# Editing a nanobody against a DUF6922 domain

An asparagine on a target helix marked the centre of the binding site, where it accepted or donated hydrogen bonds along the backbone of the starting nanobody's second complementarity-determining region (CDR2). The target was a DUF6922 domain-containing protein from the Microgenomates group. All structures and binding effects described here were inferred by computation, and none was measured.

Target sequence: MPAQLPAFMQSCLWSYDISKIDPQKDQYLIITQALSFGTQEQINWVVSHYSPDEIQKVVSHPQRGMWQRGALSKWLNNFGIMLDPLEYESAIRDLNPRLKLATAYLQRRGIL

Starting nanobody: EVQLVESGGGLVQAGGSLRLSCVASGITLSNGKSAWYRQPPGNERDWVATILGLFGVYADSVKGRFTVSRDNAKNTLYLQMNSLEPEDTATYYCWDYKSDIWGQGTLVTVSS

The two are predicted to dock like this:
Amino acid sequence: MPAQLPAFMQSCLWSYDISKIDPQKDQYLIITQALSFGTQEQINWVVSHYSPDEIQKVVSHPQRGMWQRGALSKWLNNFGIMLDPLEYESAIRDLNPRLKLATAYLQRRGIL
Amino acid sequence: EVQLVESGGGLVQAGGSLRLSCVASGITLSNGKSAWYRQPPGNERDWVATILGLFGVYADSVKGRFTVSRDNAKNTLYLQMNSLEPEDTATYYCWDYKSDIWGQGTLVTVSS
């Protein structure tokens, strides 16, 4: 594991100065941002530098509001992971989280 | 006992294709990280491709020509090699991250 992220990782970590990011300590953030918003090259870097367990842990326990729907679905499918619908919908980046959570709850209950 | 057994190597003309197989026993390859490496005659072992779940990453020298894949029902890792060049001549090894086990290798010879 290099001491610093390569410069090309900056664009998927737009809110951060990557010279201040620790690739080991901040792995959860890095994996999330790259898999959700990254280019092919940024995803390749993550796949090459983190263990399968480290990557699967992030995908299995997605942070609230951190994921694009298409990206999260792709990586869940890649690992054959099934999430509770409420957990899944809570992870999706959205401007209206109350509606999103209510919809996931009703789907979980079989109402929708 | 954990084993990886490569097969599918042989003599092929430049521009030809080969499909290598790596059959795993004693472990399940699905959802994991596995790789292909190659050792050209008289040289060090070089990384060729990695698969994580269904996602493949490739060395620059083989991008666009080689495809790594896995058949979960057969617990088998594949390397499809197209547009082969004499520089691709090597013994090809599969490796599995979780078990840290190497296969015995399969020889690929590409003639001009």

Residues are numbered sequentially along each chain, without an antibody numbering scheme. The asparagine, target Asn78, lay beside a nonpolar surface formed by target Ile43, Val47, Pro52, Trp75 and Phe79. At each step, a script edited the baseline, meaning the best design so far.

## Step 1: Gly53→Tyr + Leu54→Tyr + Phe55→Ser

These CDR2 edits produced a large predicted loss. Binder Phe55 had covered target Ile43, Val47 and Trp75, while Leu54 rested against target Asn78. Serine was probably too small and polar to replace the ring, although the variant could not be placed reliably and the tyrosines may have contributed.

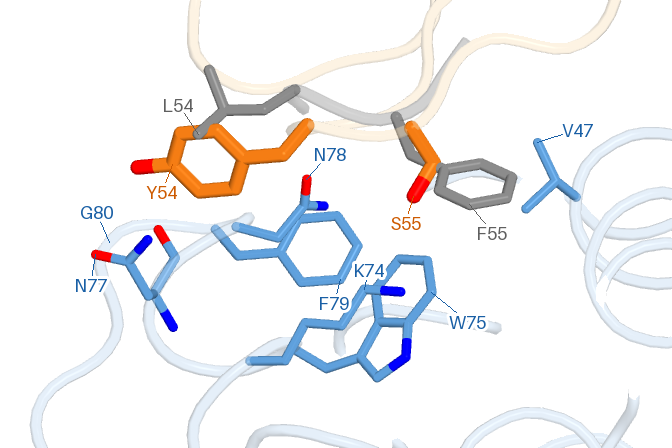
Phe55→Ser + Leu54→Tyr are overlaid on the earlier pose, with old side chains gray, new ones orange and target residues, including Val47, Trp75 and Asn78, blue. These views use one predicted model apiece and draw its polar contacts as dashes; only those that persist from model to model count as bonds in the text.

## Step 2: Asn31→Tyr + Leu52→Gly

The calculation strongly disfavored this pair. The backbone of Asn31, in CDR1, had hydrogen-bonded to target Gln56, and binder Leu52 had nestled among target Val47, Pro52, Ile55 and Phe79. No dependable complex emerged, but removing the leucine side chain plausibly left that nonpolar surface uncovered.

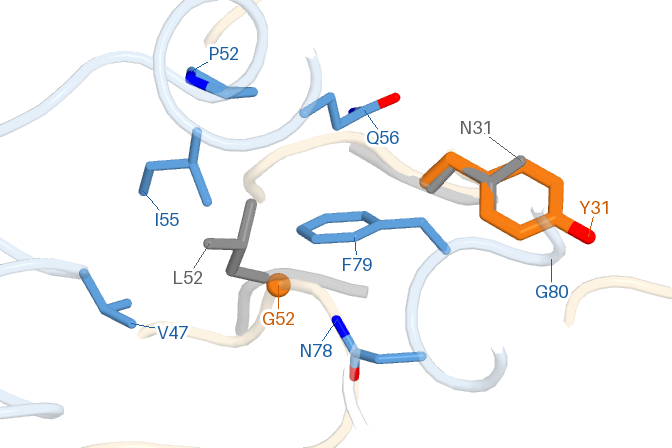
Leu52→Gly + Asn31→Tyr are overlaid on the earlier pose near target Val47, Pro52, Gln56 and Phe79.

## Step 3: Gly53→Glu + Phe55→Asn

This variant was a much poorer predicted binder. Binder Gly53 had only grazed target Asn78 and Phe79, so glutamate may have forced a charge against the aromatic ring. Asparagine also replaced the hydrophobic binder Phe55 with a polar group. The new contacts remained uncertain.

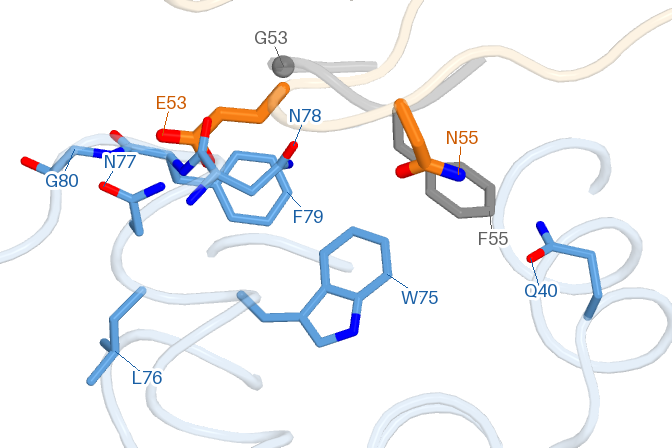
Phe55→Asn + Gly53→Glu are superimposed on the earlier pose beside target Trp75, Asn78 and Phe79.

## Step 4: Gly53→Leu + Val57→Lys

Together these edits underperformed badly in silico. Val57, in CDR2, had lain against target Asn44 and Val47. Partly burying a lysine there could have been costly, and leucine could have crowded the space beside target Asn78, but there was no trustworthy pose to distinguish these possibilities.

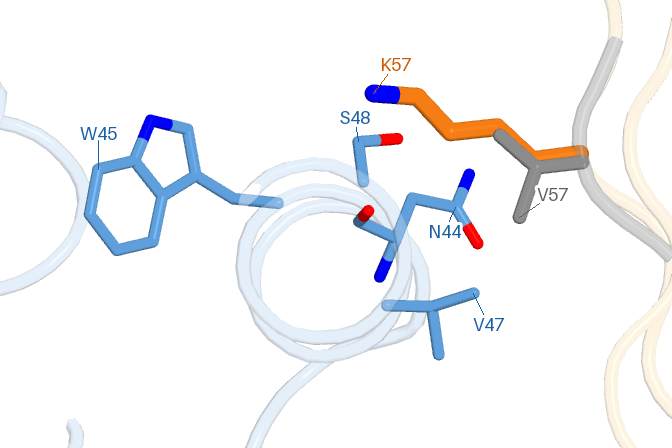
Val57→Lys is overlaid on the earlier pose near target Asn44, Val47 and Ser48.

## Step 5: Lys33→Phe + Gly53→Phe + Tyr97→His

A large predicted loss followed these edits across all three CDRs. Binder Lys33 had hydrogen-bonded to the backbone of target Val47 and Tyr50, which a phenylalanine side chain cannot do. Tyr97, in CDR3, had leaned on target Ser51 and Pro52. With the variant's position unresolved, losing the lysine's amine was only one plausible cause.

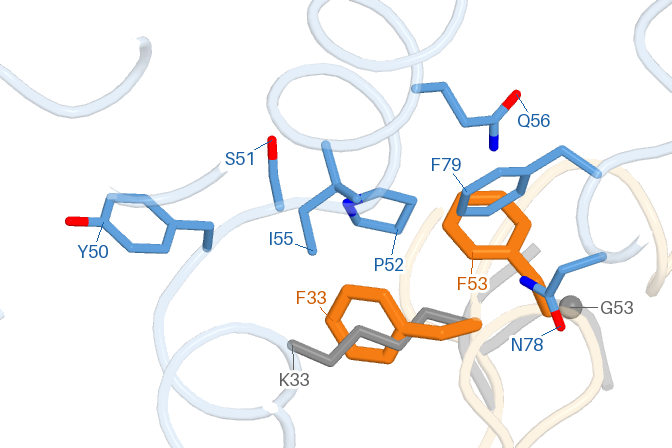
Lys33→Phe + Gly53→Phe are laid onto the earlier pose beside target Tyr50, Pro52, Asn78 and Phe79.

## Step 6: Leu52→Gln + Gly53→Ala + Tyr97→Glu

This combination was heavily disfavored by the calculation. Binder Leu52 and Tyr97 had both touched target Pro52, whose ring offers a nonpolar face. An amide and a carboxylate probably suited that face poorly, though the variant adopted no reliable pose.

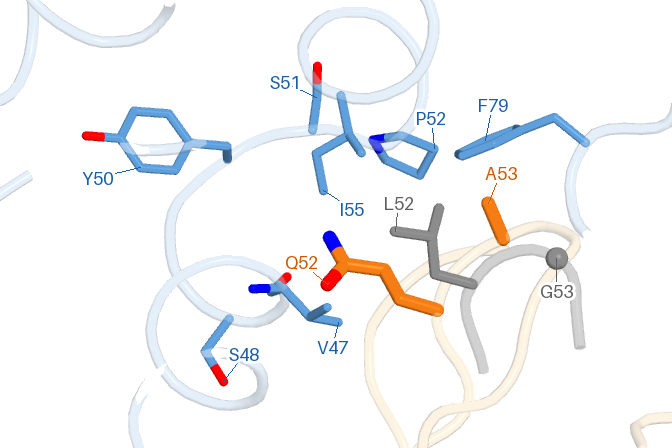
Leu52→Gln + Gly53→Ala are shown with target Val47, Pro52, Ile55 and Phe79.

## Step 7: Gly53→Ala + Phe55→Leu + Tyr97→Ser

The edited nanobody was a poorer predicted binder. Leucine kept binder position 55 hydrophobic but may not have spanned target Ile43, Val47 and Trp75 as phenylalanine had. Serine also removed the ring beside target Pro52. The new interface was uncertain, and no single edit could be blamed.

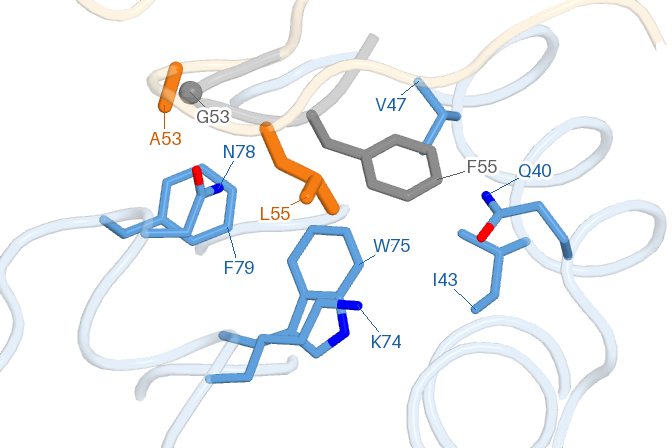
Phe55→Leu + Gly53→Ala appear beside target Ile43, Val47, Trp75 and Asn78.

## Step 8: Leu52→Phe + Tyr97→His

These edits underperformed in silico. A rigid phenyl ring may have fitted between target Val47, Pro52 and Phe79 less well than the branched leucine. However, histidine also altered the binder's contact point with target Ser51 and Pro52, and the complex could not be modelled with confidence.

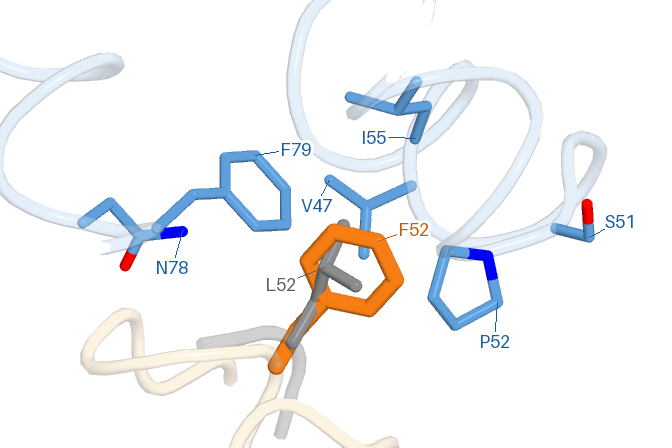
Leu52→Phe is shown among target Val47, Pro52, Ile55 and Phe79.

## Step 9: Leu54→Asp + Val57→Arg

The result of this pair was a large predicted loss, leaving the starting design as the baseline. Charges replaced the hydrophobic side chains that had met target Asn78, Asn44 and Val47. Although no credible pose was found, the parallel with step 4 suggested that binder position 57 tolerated positive charge poorly.

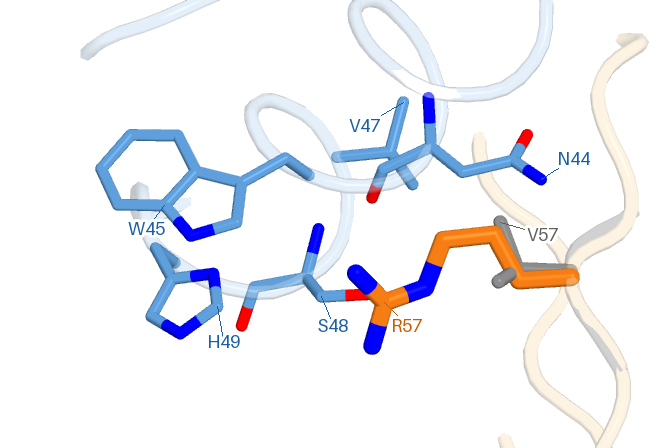
Val57→Arg is overlaid on the earlier pose near target Asn44, Val47 and Ser48.

## Step 10: Leu54→Lys + Phe55→Met + Val57→Phe

This variant was a far better predicted binder and became the baseline. Binder Phe57 took over target Ile43, Val47 and Trp75, the patch formerly covered by Phe55, while the flexible Met55 lay along target Lys74, Trp75 and Asn78. Binder Lys54 lost the leucine's packing against target Asn78, but the backbone hydrogen bonds from positions 54 and 55 persisted.

Elsewhere, binder Leu52 exchanged its contact with target Ile55 for one with Trp75, and binder framework residue Trp47 met target Asn44. The gain plausibly came from keeping an aromatic ring on the patch while enclosing target Trp75 more fully, although no edit was tested alone.

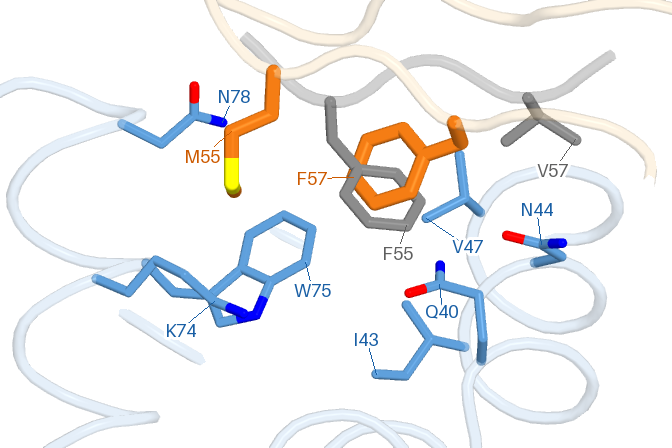
Phe55→Met + Val57→Phe are shown with target Ile43, Val47, Lys74, Trp75 and Asn78.

## Step 11: Asn31→Ser + Gly32→Leu

Against the new baseline, these CDR1 edits were strongly disfavored by the calculation. Neither position had held a stable target contact in that baseline. Binder Leu32 now reached target Pro52 and Phe79, but its neighbor Lys33 lost the hydrogen bond to the backbone of target Tyr50. The added bulk may have disturbed the loop.

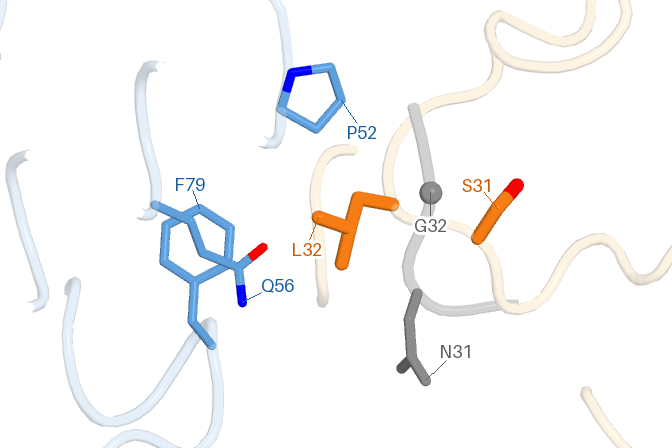
Gly32→Leu + Asn31→Ser appear with target Pro52, Gln56 and Phe79.

## Step 12: Asn31→Ser + Gly32→Leu + Ser99→Thr

The same pair with an added CDR3 edit also gave a large predicted loss. Binder Leu32 touched target Pro52, positions 31 and 99 still made no lasting contact, and binder Trp47 lost its packing against target Asn44. Once more, a new contact was accompanied by the loss of an existing one.

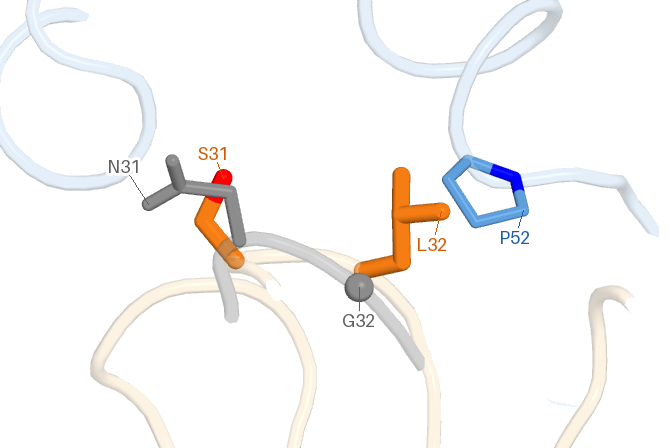
Gly32→Leu + Asn31→Ser are shown near target Pro52.

## Step 13: Ser30→Asp + Gly32→Leu

This pair underperformed the baseline in silico. Neither binder position engaged the target consistently before or after, so the contacts did not explain the result. Because every variant carrying Leu32 fared worse, CDR1 may have depended on the small size or flexibility of glycine.

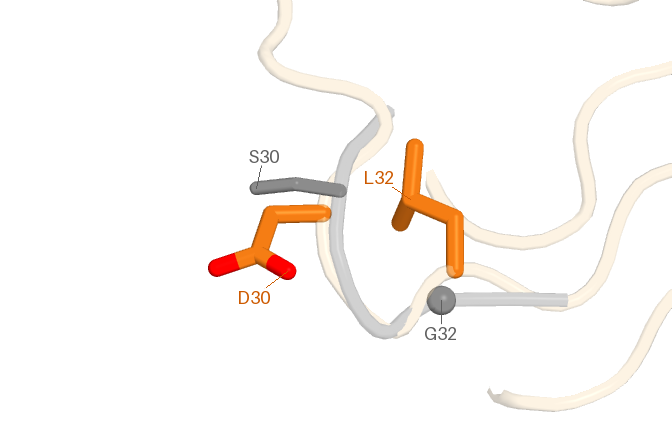
Gly32→Leu + Ser30→Asp are shown with no target residue close enough to draw.

## Step 14: Leu52→Tyr + Gly53→Thr + Lys54→Leu

These consecutive edits made a much poorer predicted binder. Binder Leu52 had been surrounded by target Val47, Pro52, Trp75 and Phe79. A larger, hydroxyl-bearing tyrosine, followed by a branched threonine, may have displaced the backbone from target Asn78, though the resulting arrangement was uncertain.

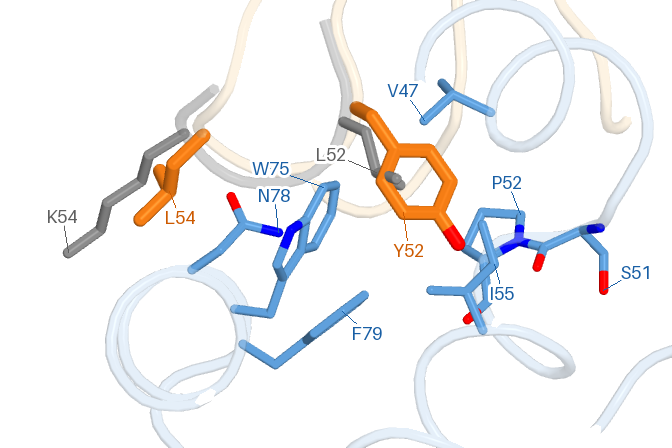
Leu52→Tyr + Lys54→Leu appear with target Val47, Pro52, Trp75 and Asn78.

## Step 15: Leu52→Met + Gly53→Asp + Tyr97→Arg

The calculation disfavored this set by a wide margin. Methionine lacked the branched shape of binder Leu52, aspartate introduced charge near target Asn78, and arginine replaced the ring against target Ser51 and Pro52. Without a dependable pose, any of these could have been responsible.

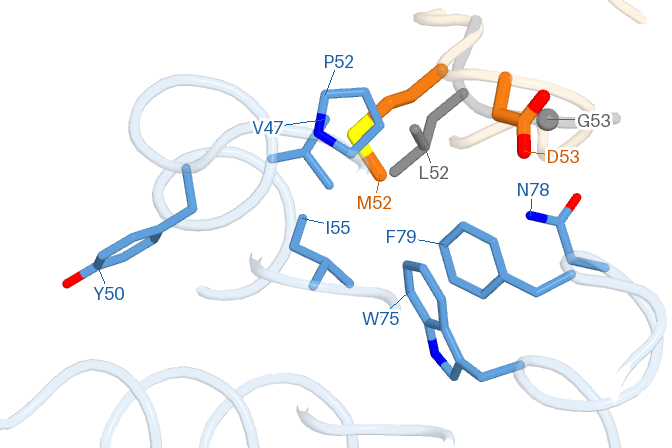
Leu52→Met + Gly53→Asp are shown beside target Val47, Pro52, Asn78 and Phe79.

## Step 16: Gly53→Ala + Tyr97→Ser

This pair yielded a predicted gain and was carried forward. Where glycine had merely brushed target Asn78, binder Ala53 packed against both Asn78 and Phe79, and binder Lys54 also settled against that asparagine. Binder Ser97 kept only a glancing contact with target Pro52, so closer CDR2 packing seemed the likelier source of the gain, although the edits were not separated.

Both edits had appeared in the unsuccessful step 7. The difference therefore lay in that step's Phe55→Leu, in the CDR2 edits acquired since, or in both.

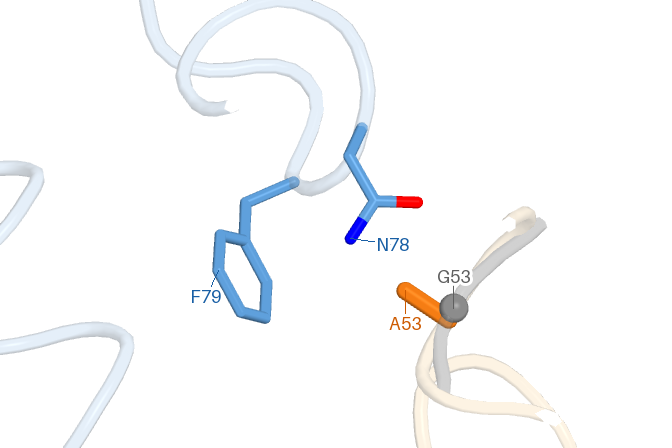
Gly53→Ala is shown beside target Asn78 and Phe79.

## Step 17: Gly32→Asn + Thr50→Arg + Ser97→Ala

These edits brought a large predicted loss and were discarded. Thr50, in CDR2, had scarcely reached target Val47, whereas arginine hydrogen-bonded to target Asn44 and lay against Val47 and Ser48. Binder Phe57 also gained contact with target Asn44. Binder Asn32 grazed target Pro52 as glycine had, and Ala97 made no stable contact. The added contacts did not explain the loss, which may have reflected burial of the arginine's charge or another replacement of binder Gly32.

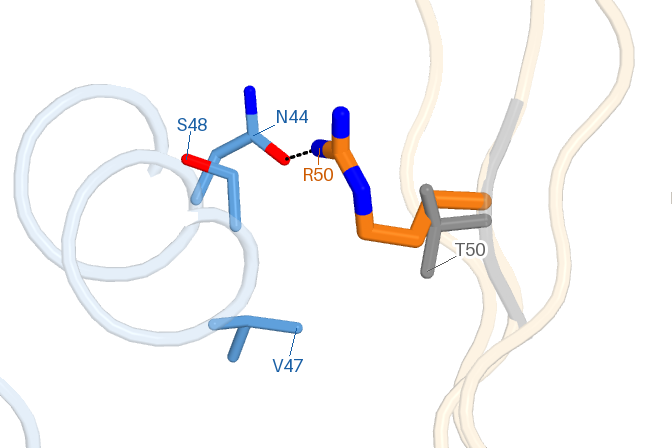
Thr50→Arg is shown with target Asn44, Val47 and Ser48.

## The design carrying Gly53→Ala + Leu54→Lys + Phe55→Met + Val57→Phe + Tyr97→Ser

The best design combined the edits of steps 10 and 16. It far outperformed the starting nanobody in silico, and its interface was modelled with confidence.

Final nanobody: EVQLVESGGGLVQAGGSLRLSCVASGITLSNGKSAWYRQPPGNERDWVATILAKMGFYADSVKGRFTVSRDNAKNTLYLQMNSLEPEDTATYYCWDSKSDIWGQGTLVTVSS

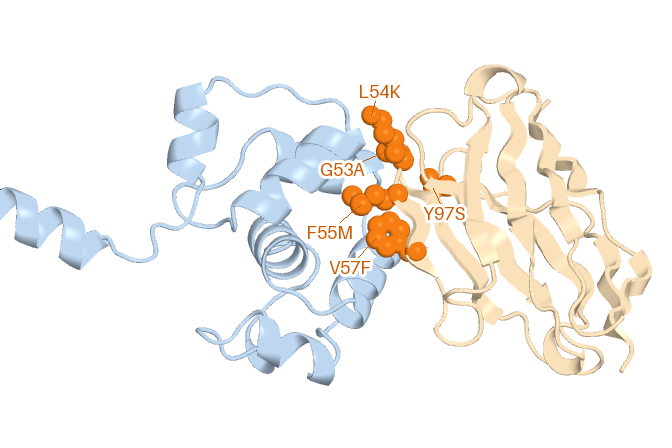
The final complex is shown with the target pale blue, the binder pale orange and the side chains that differ from the start as orange spheres.

The predictions favored an interface carried mainly by CDR2, with the backbone of binder positions 52, 54 and 55 hydrogen-bonded to target Asn78. The preferred side chains were a branched leucine at 52 against target Val47, Pro52, Trp75 and Phe79, a small alanine at 53, and a flexible methionine at 55 paired with an aromatic ring at 57 around target Trp75. Lysines supplied hydrogen bonds to the target backbone, binder Lys33 reaching Val47, Ser48 and Tyr50, and binder Lys54 reaching Asn77. A large side chain at binder position 97 was dispensable in this setting.

The calculation disfavored binders that replaced Gly32, Lys33 or Leu52, put anything larger than alanine at 53, made 55 small and polar, or placed positive charge at 50 or 57. Since every step combined edits, these preferences remained inferences. Overall, the predictions favored closely fitted nonpolar side chains over the target's helices, with the surrounding backbone hydrogen bonds kept intact.